# Shaping a minibinder against a lipocalin-like protein

The target is a lipocalin-like domain-containing protein from Nonlabens, and the sequence used here may represent one domain of it. Its binding site is a patch of beta strands and adjoining loops that mixes aromatic and charged side chains.

Target sequence: MKIVFGLLSFLLLASCSQNNHVEKLKHLEGYWTIDTVVKDDGEVKEFPFTNHMDFFEVNGSQGTKSRVSPTYDGTFIVYGDPVKFSWSAMDDALILQFKDGEQSYKQTVEKATEETLQLVHTDGTIYNYTSHKPDYEE

The starting minibinder has 63 residues: GYNFKNEEELKEFIAQYKDPEEQLIVLEEVALNMPASMPPEMAHEISKAIEKLKEKLYKKLLQ

Predicted complex (target, then binder):
Amino acid sequence: MKIVFGLLSFLLLASCSQNNHVEKLKHLEGYWTIDTVVKDDGEVKEFPFTNHMDFFEVNGSQGTKSRVSPTYDGTFIVYGDPVKFSWSAMDDALILQFKDGEQSYKQTVEKATEETLQLVHTDGTIYNYTSHKPDYEE
Amino acid sequence: GYNFKNEEELKEFIAQYKDPEEQLIVLEEVALNMPASMPPEMAHEISKAIEKLKEKLYKKLLQ
């Protein structure tokens, strides 16, 4: 009996390091409006008047990113084809690998909170998003 | 659909059409069909080009 309690406590402690990428993954899901893009040469592009958002959805080890915009009745229009991704974790880093036809690319989730998403492309480009919250909760 | 890798490809696409009215029609079709793999900065450039054309055409109507 006592040995079983000791093993359970040890297993709980061993899972603490996954919380950072797990929290990033939890926050990744949702609707995101692009705020700024920072190029690797330091150029900053701002997006004051965009009506398109990226919608991230996660299902197990896989996910999709869709391009969407809101409608007046609280639904979303989906543009074009979604892109599929898989995710992996290394320590606290959360890495998304997108597959676009025969091409693939990676983006690291540098920051993901309730309000902020920051993705870093492998070429050093930084994508800063702000969360779009629906008008009401379902 | 339409997938532009950079601003230069978008400019080359738009240049195929002579008139701002025609350019607006084709860009609005592009905007309806942007794939999710298109970088958000390109989606923004398309939206910005549409608004610039709308402003240009509106100014013509006021003259």

All structures and binding effects described here are computed predictions, and none is an experimental measurement.

The starting binder meets the site mainly through helix 3 and the loop that precedes it. The loop's backbone hydrogen-bonds to target Arg67 and Asp81, while the helix lies against target Ile34, Phe47 and Tyr127. Each design is made from the best design so far and compared with it, and its mutations are carried forward only if the modelled interface improves.

## The binding loop and its flanking helices

The first design is P35W+A43Q+H44F. In the binder's loop, the backbone of Pro35 hydrogen-bonds to target Arg67. On helix 3, Ala43 grazes that same arginine and His44 rests against target Phe47. The modelled interface deteriorates, and the binder can no longer be placed reliably. Three larger side chains may crowd the site, but their effects cannot be separated.

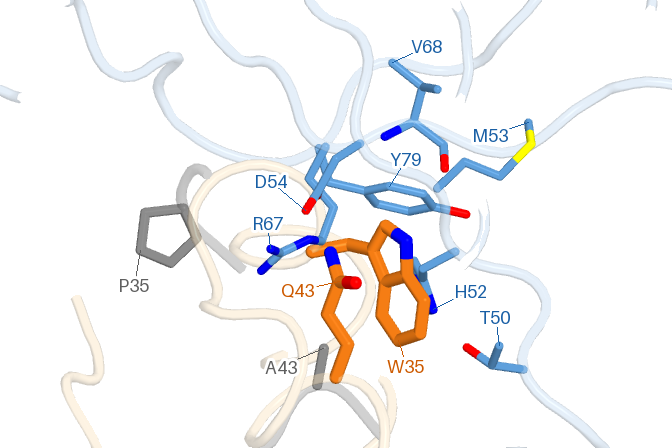
P35W and A43Q are overlaid on the earlier pose near target His52, Arg67 and Tyr79, with old side chains gray, new ones orange and target residues blue. Only one of the repeated predictions is pictured each time, with dashes for its possible hydrogen bonds; the text goes by what most predictions agree on, which may be fewer bonds.

L32F+A36Y+S47Y introduces three aromatic rings. Binder Leu32, on helix 2, lightly touches target Tyr79 and Gly80, while Ser47, on helix 3, has no steady partner. Loop residue Ala36 nestles against target Lys65, Ser66 and Pro82 and makes a backbone hydrogen bond with Asp81. These mutations are expected to hurt. No dependable binding arrangement emerges, perhaps because tyrosine cannot fit where alanine's methyl group sits.

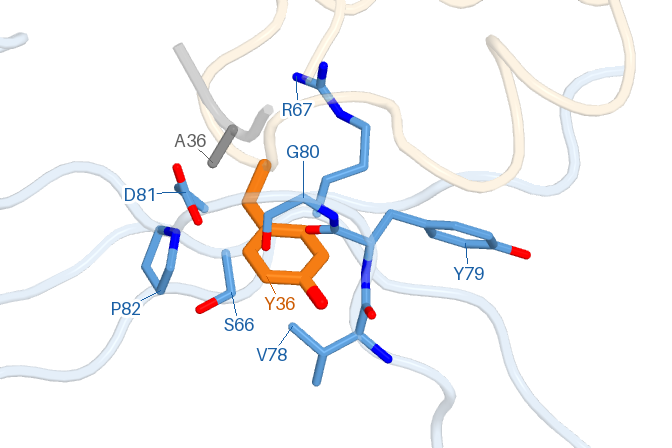
A36Y is overlaid on the earlier pose beside target Ser66, Arg67, Asp81 and Pro82.

P39Q replaces a loop proline that only brushes target Tyr127. The modelled interface is essentially unchanged, so proline stays. The glutamine hydrogen-bonds to target Gln107 and lies against Tyr127, but binder Glu41 loses its packing with target Phe47. The gain and loss may cancel.

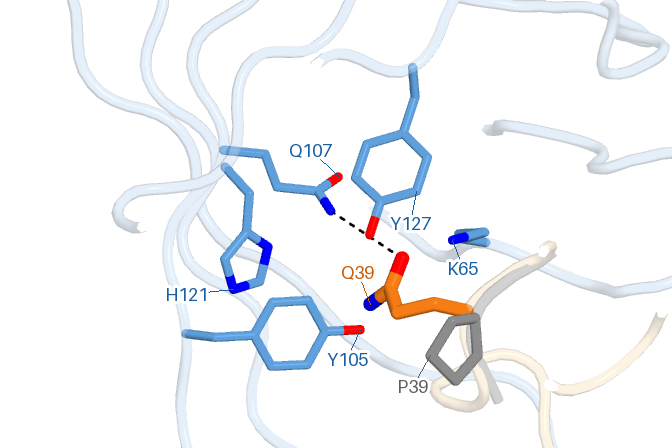
P39Q is shown with target Gln107, His121 and Tyr127.

M34V+P39K changes the same proline along with loop residue Met34, which leans on target His52. Here the modelled interface deteriorates, leaving the binder's position uncertain. Short, branched valine may lack methionine's reach, although the lysine could also be responsible.

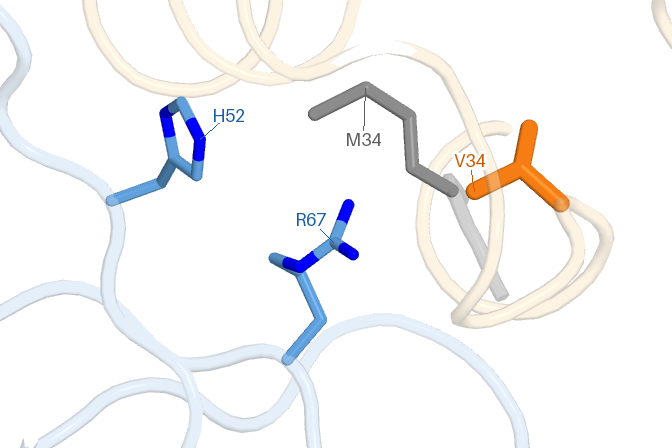
M34V is shown beside target His52 and Arg67.

P39R+S47D again replaces Pro39, with its faint contact to target Tyr127, and adds a negative charge at the unengaged Ser47. The modelled interface improves greatly, and this becomes the best design so far.

Binder Arg39 forms a salt bridge with target Asp123, hydrogen-bonds to His121 and Tyr127, and packs against His121, despite the like charge of target Lys39 nearby. Binder Asp47 only skims target His52. Arginine's flat, charged guanidinium group can serve several partners at once, which makes it the likelier contributor, though this paired change does not isolate it.

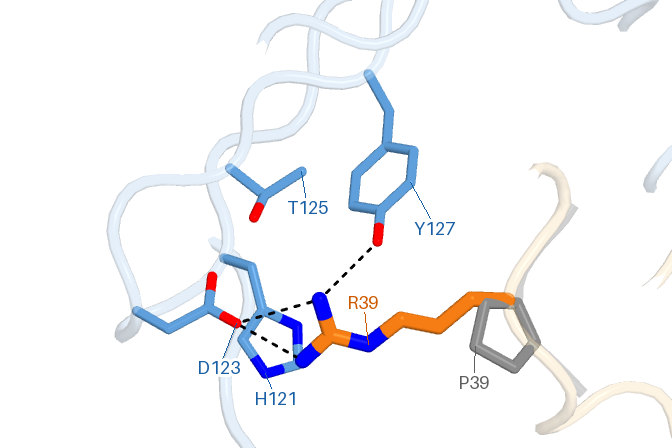
P39R is shown among target His121, Asp123, Thr125 and Tyr127.

With Arg39 and Asp47 in place, A31V enlarges a helix 2 residue that just reaches target Tyr79. The mutation is expected to help, and it is kept. Valine itself makes only glancing contact with target His52 and Tyr79, but the loop's contacts shift. Binder Met34 gains packing against target Tyr79 and a backbone hydrogen bond with Gly80, and a backbone bond to target Arg67 passes from binder Pro35 to Ala36. The benefit may therefore be indirect, arising from how the loop is seated.

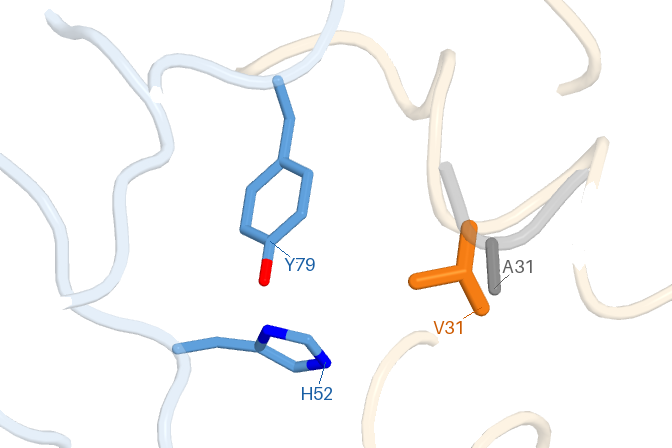
A31V is shown next to target His52 and Tyr79.

## Contacts around target His52, Arg67 and Tyr127

V31S+S37V+P40Y alters that lightly touching valine and two more closely engaged residues. Binder Ser37, in the loop, hydrogen-bonds to target Asp100 and lies against Tyr105, while Pro40, at the start of helix 3, sits on target Ile34 and Tyr127. The modelled interface deteriorates sharply, with no trustworthy placement of the binder. Losing the hydroxyl at position 37 and forcing a large ring into position 40 are both plausible causes.

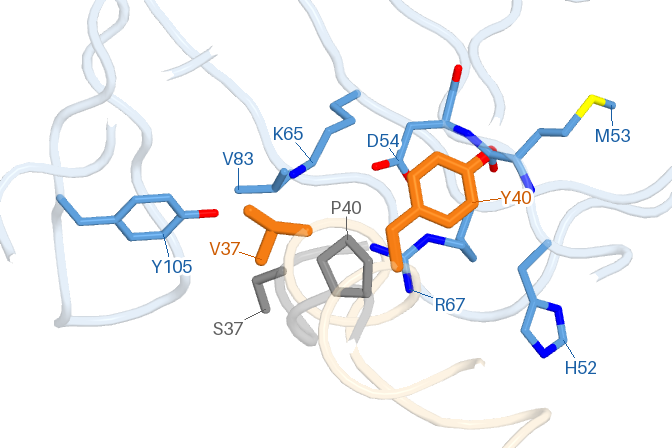
P40Y and S37V are overlaid on the earlier pose near target Asp54, Lys65, Val83 and Tyr105.

Next comes M34Q+E41R+D47N. Binder Met34 contacts target His52, Arg67, Tyr79 and Gly80. On helix 3, Glu41 pairs with target Lys39, lies against Phe47 and hydrogen-bonds to Tyr127, and binder Asp47 now hydrogen-bonds to target His52. The combination is expected to hurt badly, and its bound geometry is unresolved. Reversing the charge beside target Lys39 could turn attraction into repulsion, though the other two mutations may contribute.

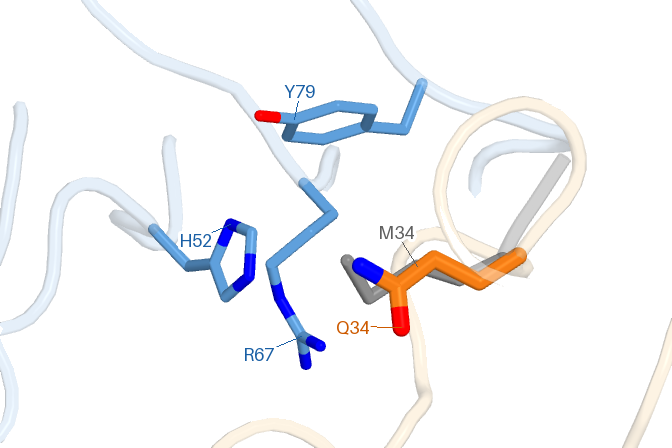
M34Q is overlaid on the earlier pose with target His52, Arg67 and Tyr79.

M34Q+P35N+A36K rewrites three consecutive loop residues. Met34 has the contacts just described, and Pro35 grazes target Arg67 and Asp81. Binder Ala36 bonds to both of those through its backbone while fitting against target Ser66 and Pro82. A large deterioration of the modelled interface follows, and the binder finds no clear seat. A long, positive lysine seems poorly suited to a snug position near target Lys65 and Arg67, but it is not tested alone.

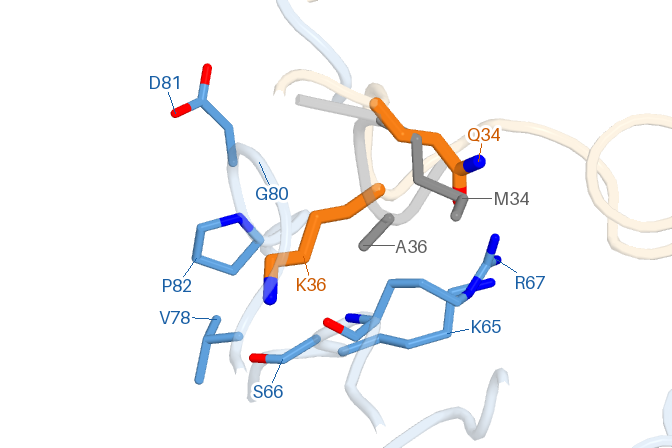
A36K and M34Q are overlaid on the earlier pose near target Lys65, Arg67, Asp81 and Pro82.

## Helix 1 and target Lys45

E7W replaces a glutamate on binder helix 1 that forms a salt bridge with target Lys45. This single mutation is expected to hurt severely, and the prediction does not settle on a bound arrangement. Either the lost charge or the added bulk could be responsible.

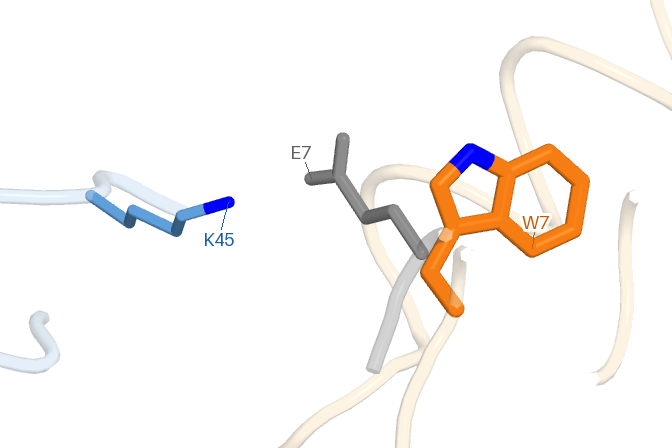
E7W is overlaid on the earlier pose beside target Lys45.

E7Q exchanges the same salt-bridging glutamate for a neutral residue of similar size. The modelled interface holds about level, and Glu7 is retained. Glutamine makes no lasting target contact, so the salt bridge appears dispensable. Tryptophan's effect more likely comes from its bulk or hydrophobicity.

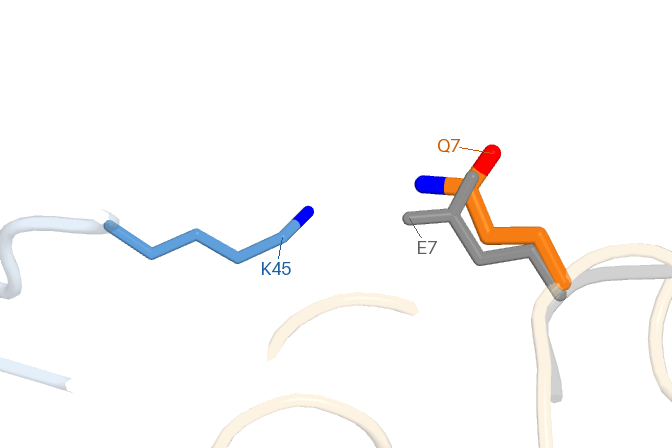
E7Q is shown with target Lys45.

## The junction of the loop and helix 3

A36P+P40A+A43L spans the junction. Binder Ala36 makes backbone bonds to target Arg67 and Asp81, Pro40 rests on target Ile34 and Tyr127, and Ala43 brushes target His52 and Arg67. The modelled interface deteriorates markedly, and no new contacts can be assigned with confidence. Proline lacks a backbone NH and restricts the chain's shape, so it may disrupt the bonding at position 36. Alanine at position 40 also offers less surface for packing.

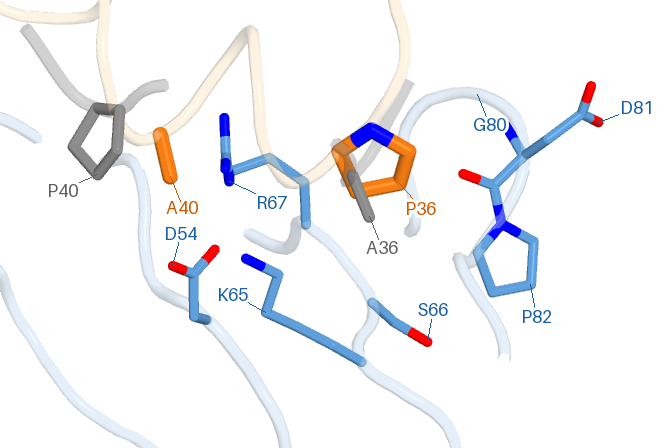
A36P and P40A are overlaid on the earlier pose near target Lys65, Arg67, Asp81 and Pro82.

P35E+A36V+M38T changes three loop residues around target Arg67, which Pro35 touches lightly and both Ala36 and Met38 hold through backbone hydrogen bonds. Together the mutations are expected to hurt a great deal, and the binder's placement becomes unreliable. Valine and threonine branch close to the backbone and may disfavor the loop shape that those bonds need.

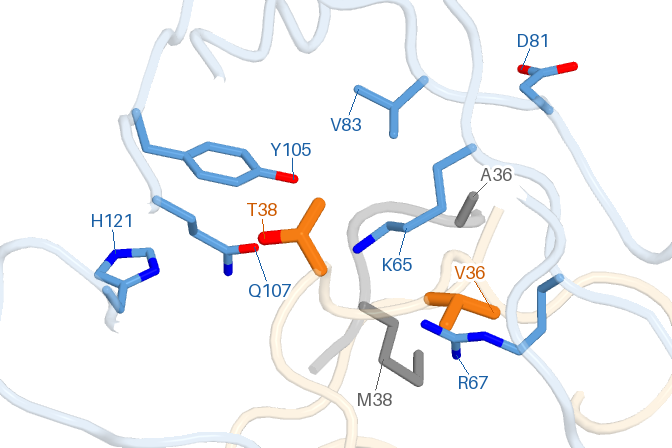
A36V and M38T are overlaid on the earlier pose near target Lys65, Arg67, Val83 and Tyr105.

M42I changes a helix 3 residue with no steady target contact. It makes no appreciable difference to the modelled interface and is not adopted. Isoleucine is equally unengaged, which probably explains the tolerance.

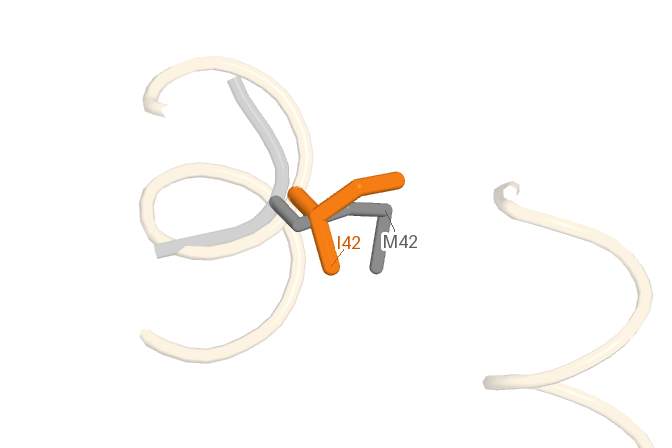
M42I is shown with no target residue close enough to draw.

P35K+M42I+H44Y combines that substitution with changes at Pro35, which skims target Arg67 and Asp81, and His44, which lies against target Phe47. The modelled interface improves, and all three mutations enter the best design so far.

Binder Lys35 forms a salt bridge with target Asp100, and Tyr44 spreads across target Phe47, Pro48 and Phe49. Binder Leu32 now packs against target Tyr79 and takes over from Met34 the backbone bond to target Gly80. Binder Asp47 gains a hydrogen bond to target Asn51, while Glu41 loses its salt bridge to target Lys39. Since Ile42 still has no partner and is neutral alone, the new charge pair, the broader aromatic contact or both probably supply the gain.

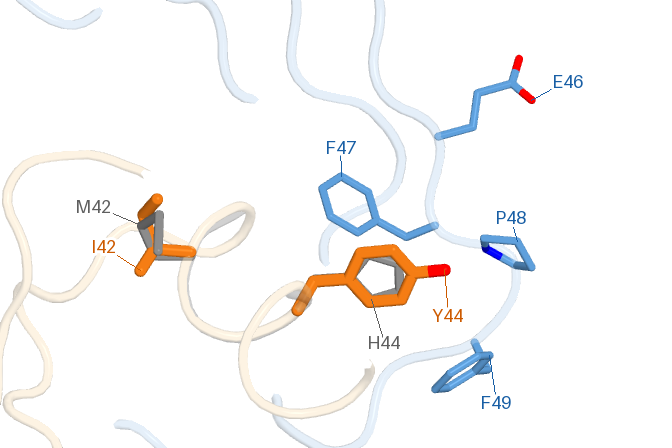
H44Y and M42I are shown with target Glu46, Phe47, Pro48 and Phe49.

## Side chains facing target Arg67, Asp123 and Ile34

A43E places a carboxylate on helix 3 where alanine makes slight contact with target Arg67. The mutation is expected to hurt. Glutamate does form a salt bridge with target Arg67 and a hydrogen bond with His52, and binder Glu41 regains its pairing with target Lys39. However, binder Met34 loses its packing against target His52 and Tyr79, and Glu7 parts from target Lys45. The new polar contacts may not repay the disturbed packing and the cost of stripping water from a charge.

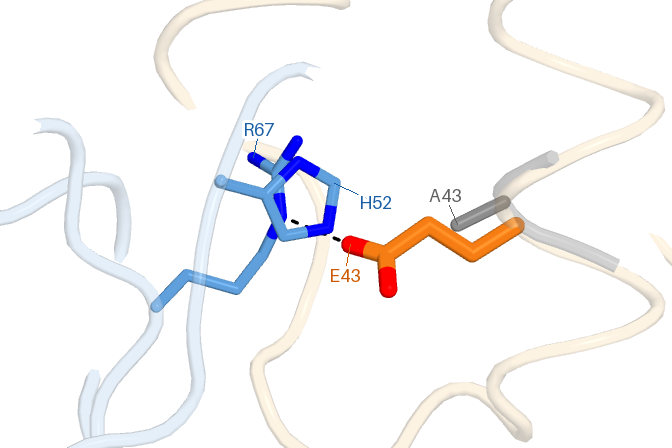
A43E is shown beside target His52 and Arg67.

R39L puts a hydrophobic side chain in place of the loop arginine that engages target His121, Asp123 and Tyr127. The modelled interface deteriorates. Leucine only grazes the two rings and can supply neither the salt bridge nor the hydrogen bonds. This single change supports the inference that arginine's reach and polar tip matter here.

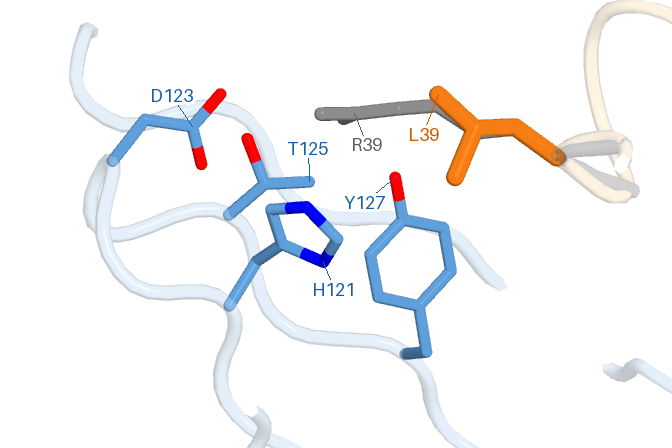
R39L is shown among target His121, Asp123, Thr125 and Tyr127.

L32A+P40L shrinks one side chain and enlarges another. Binder Leu32 lies against target Tyr79 and shares a backbone bond with Gly80, while binder Pro40 fits against target Ile34 and Tyr127. The pair is expected to hurt greatly, and no convincing bound arrangement remains. Alanine may give up useful packing, and leucine may fit the start of helix 3 less well than compact proline.

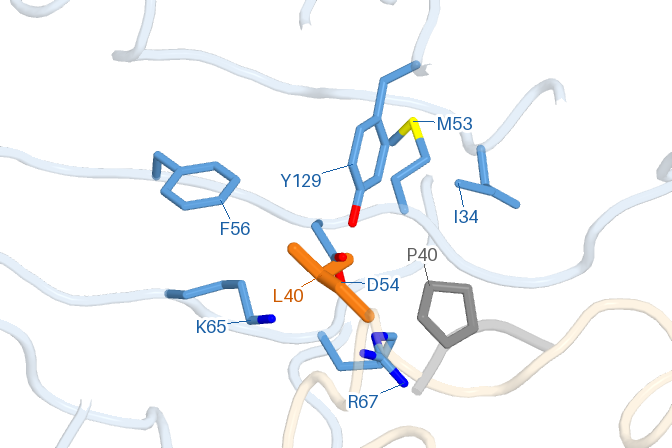
P40L is overlaid on the earlier pose near target Ile34, Asp54, Phe56 and Tyr129.

## The interface as a whole

The best design overall comes from the P35K+M42I+H44Y step and differs from the start by A31V+P35K+P39R+M42I+H44Y+S47D. Its modelled interface is far better than the starting one and is predicted with confidence.

Its sequence is: GYNFKNEEELKEFIAQYKDPEEQLIVLEEVVLNMKASMRPEIAYEIDKAIEKLKEKLYKKLLQ

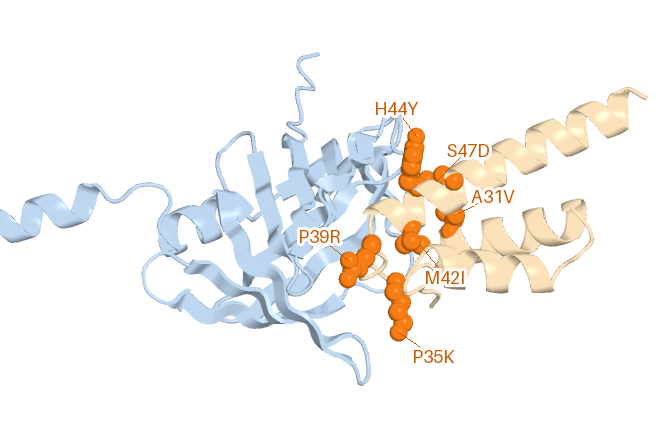
The whole final complex is shown with the target pale blue, the binder pale orange and side chains that differ from the start as orange spheres.

The predictions favor a binder whose backbone hydrogen-bonds to target Gly80 from position 32, to target Lys65 and Arg67 from position 36, and to Arg67 again from position 38. Around this framework, the clearest side-chain preferences are arginine at 39, reaching target His121, Asp123 and Tyr127, and valine over alanine at 31. Lysine at 35 facing target Asp100 and tyrosine at 44 covering target Phe47 through Phe49 are favored together. Aspartate at 47 offers a hydrogen bond to target Asn51, though its own contribution is untested.

The favored designs also keep hydrophobic Leu32 and Met34 against target Tyr79, small Ala36 beside target Pro82, the Ser37 hydroxyl by target Asp100, and compact Pro40 and acidic Glu41 at target Tyr127. Evidence from combined mutations argues against bulky, branched or rigid replacements at binder position 36 and against larger side chains at 40. Single mutations argue against tryptophan at 7, leucine at 39 and glutamate at 43, where even a new salt bridge leaves the modelled interface worse.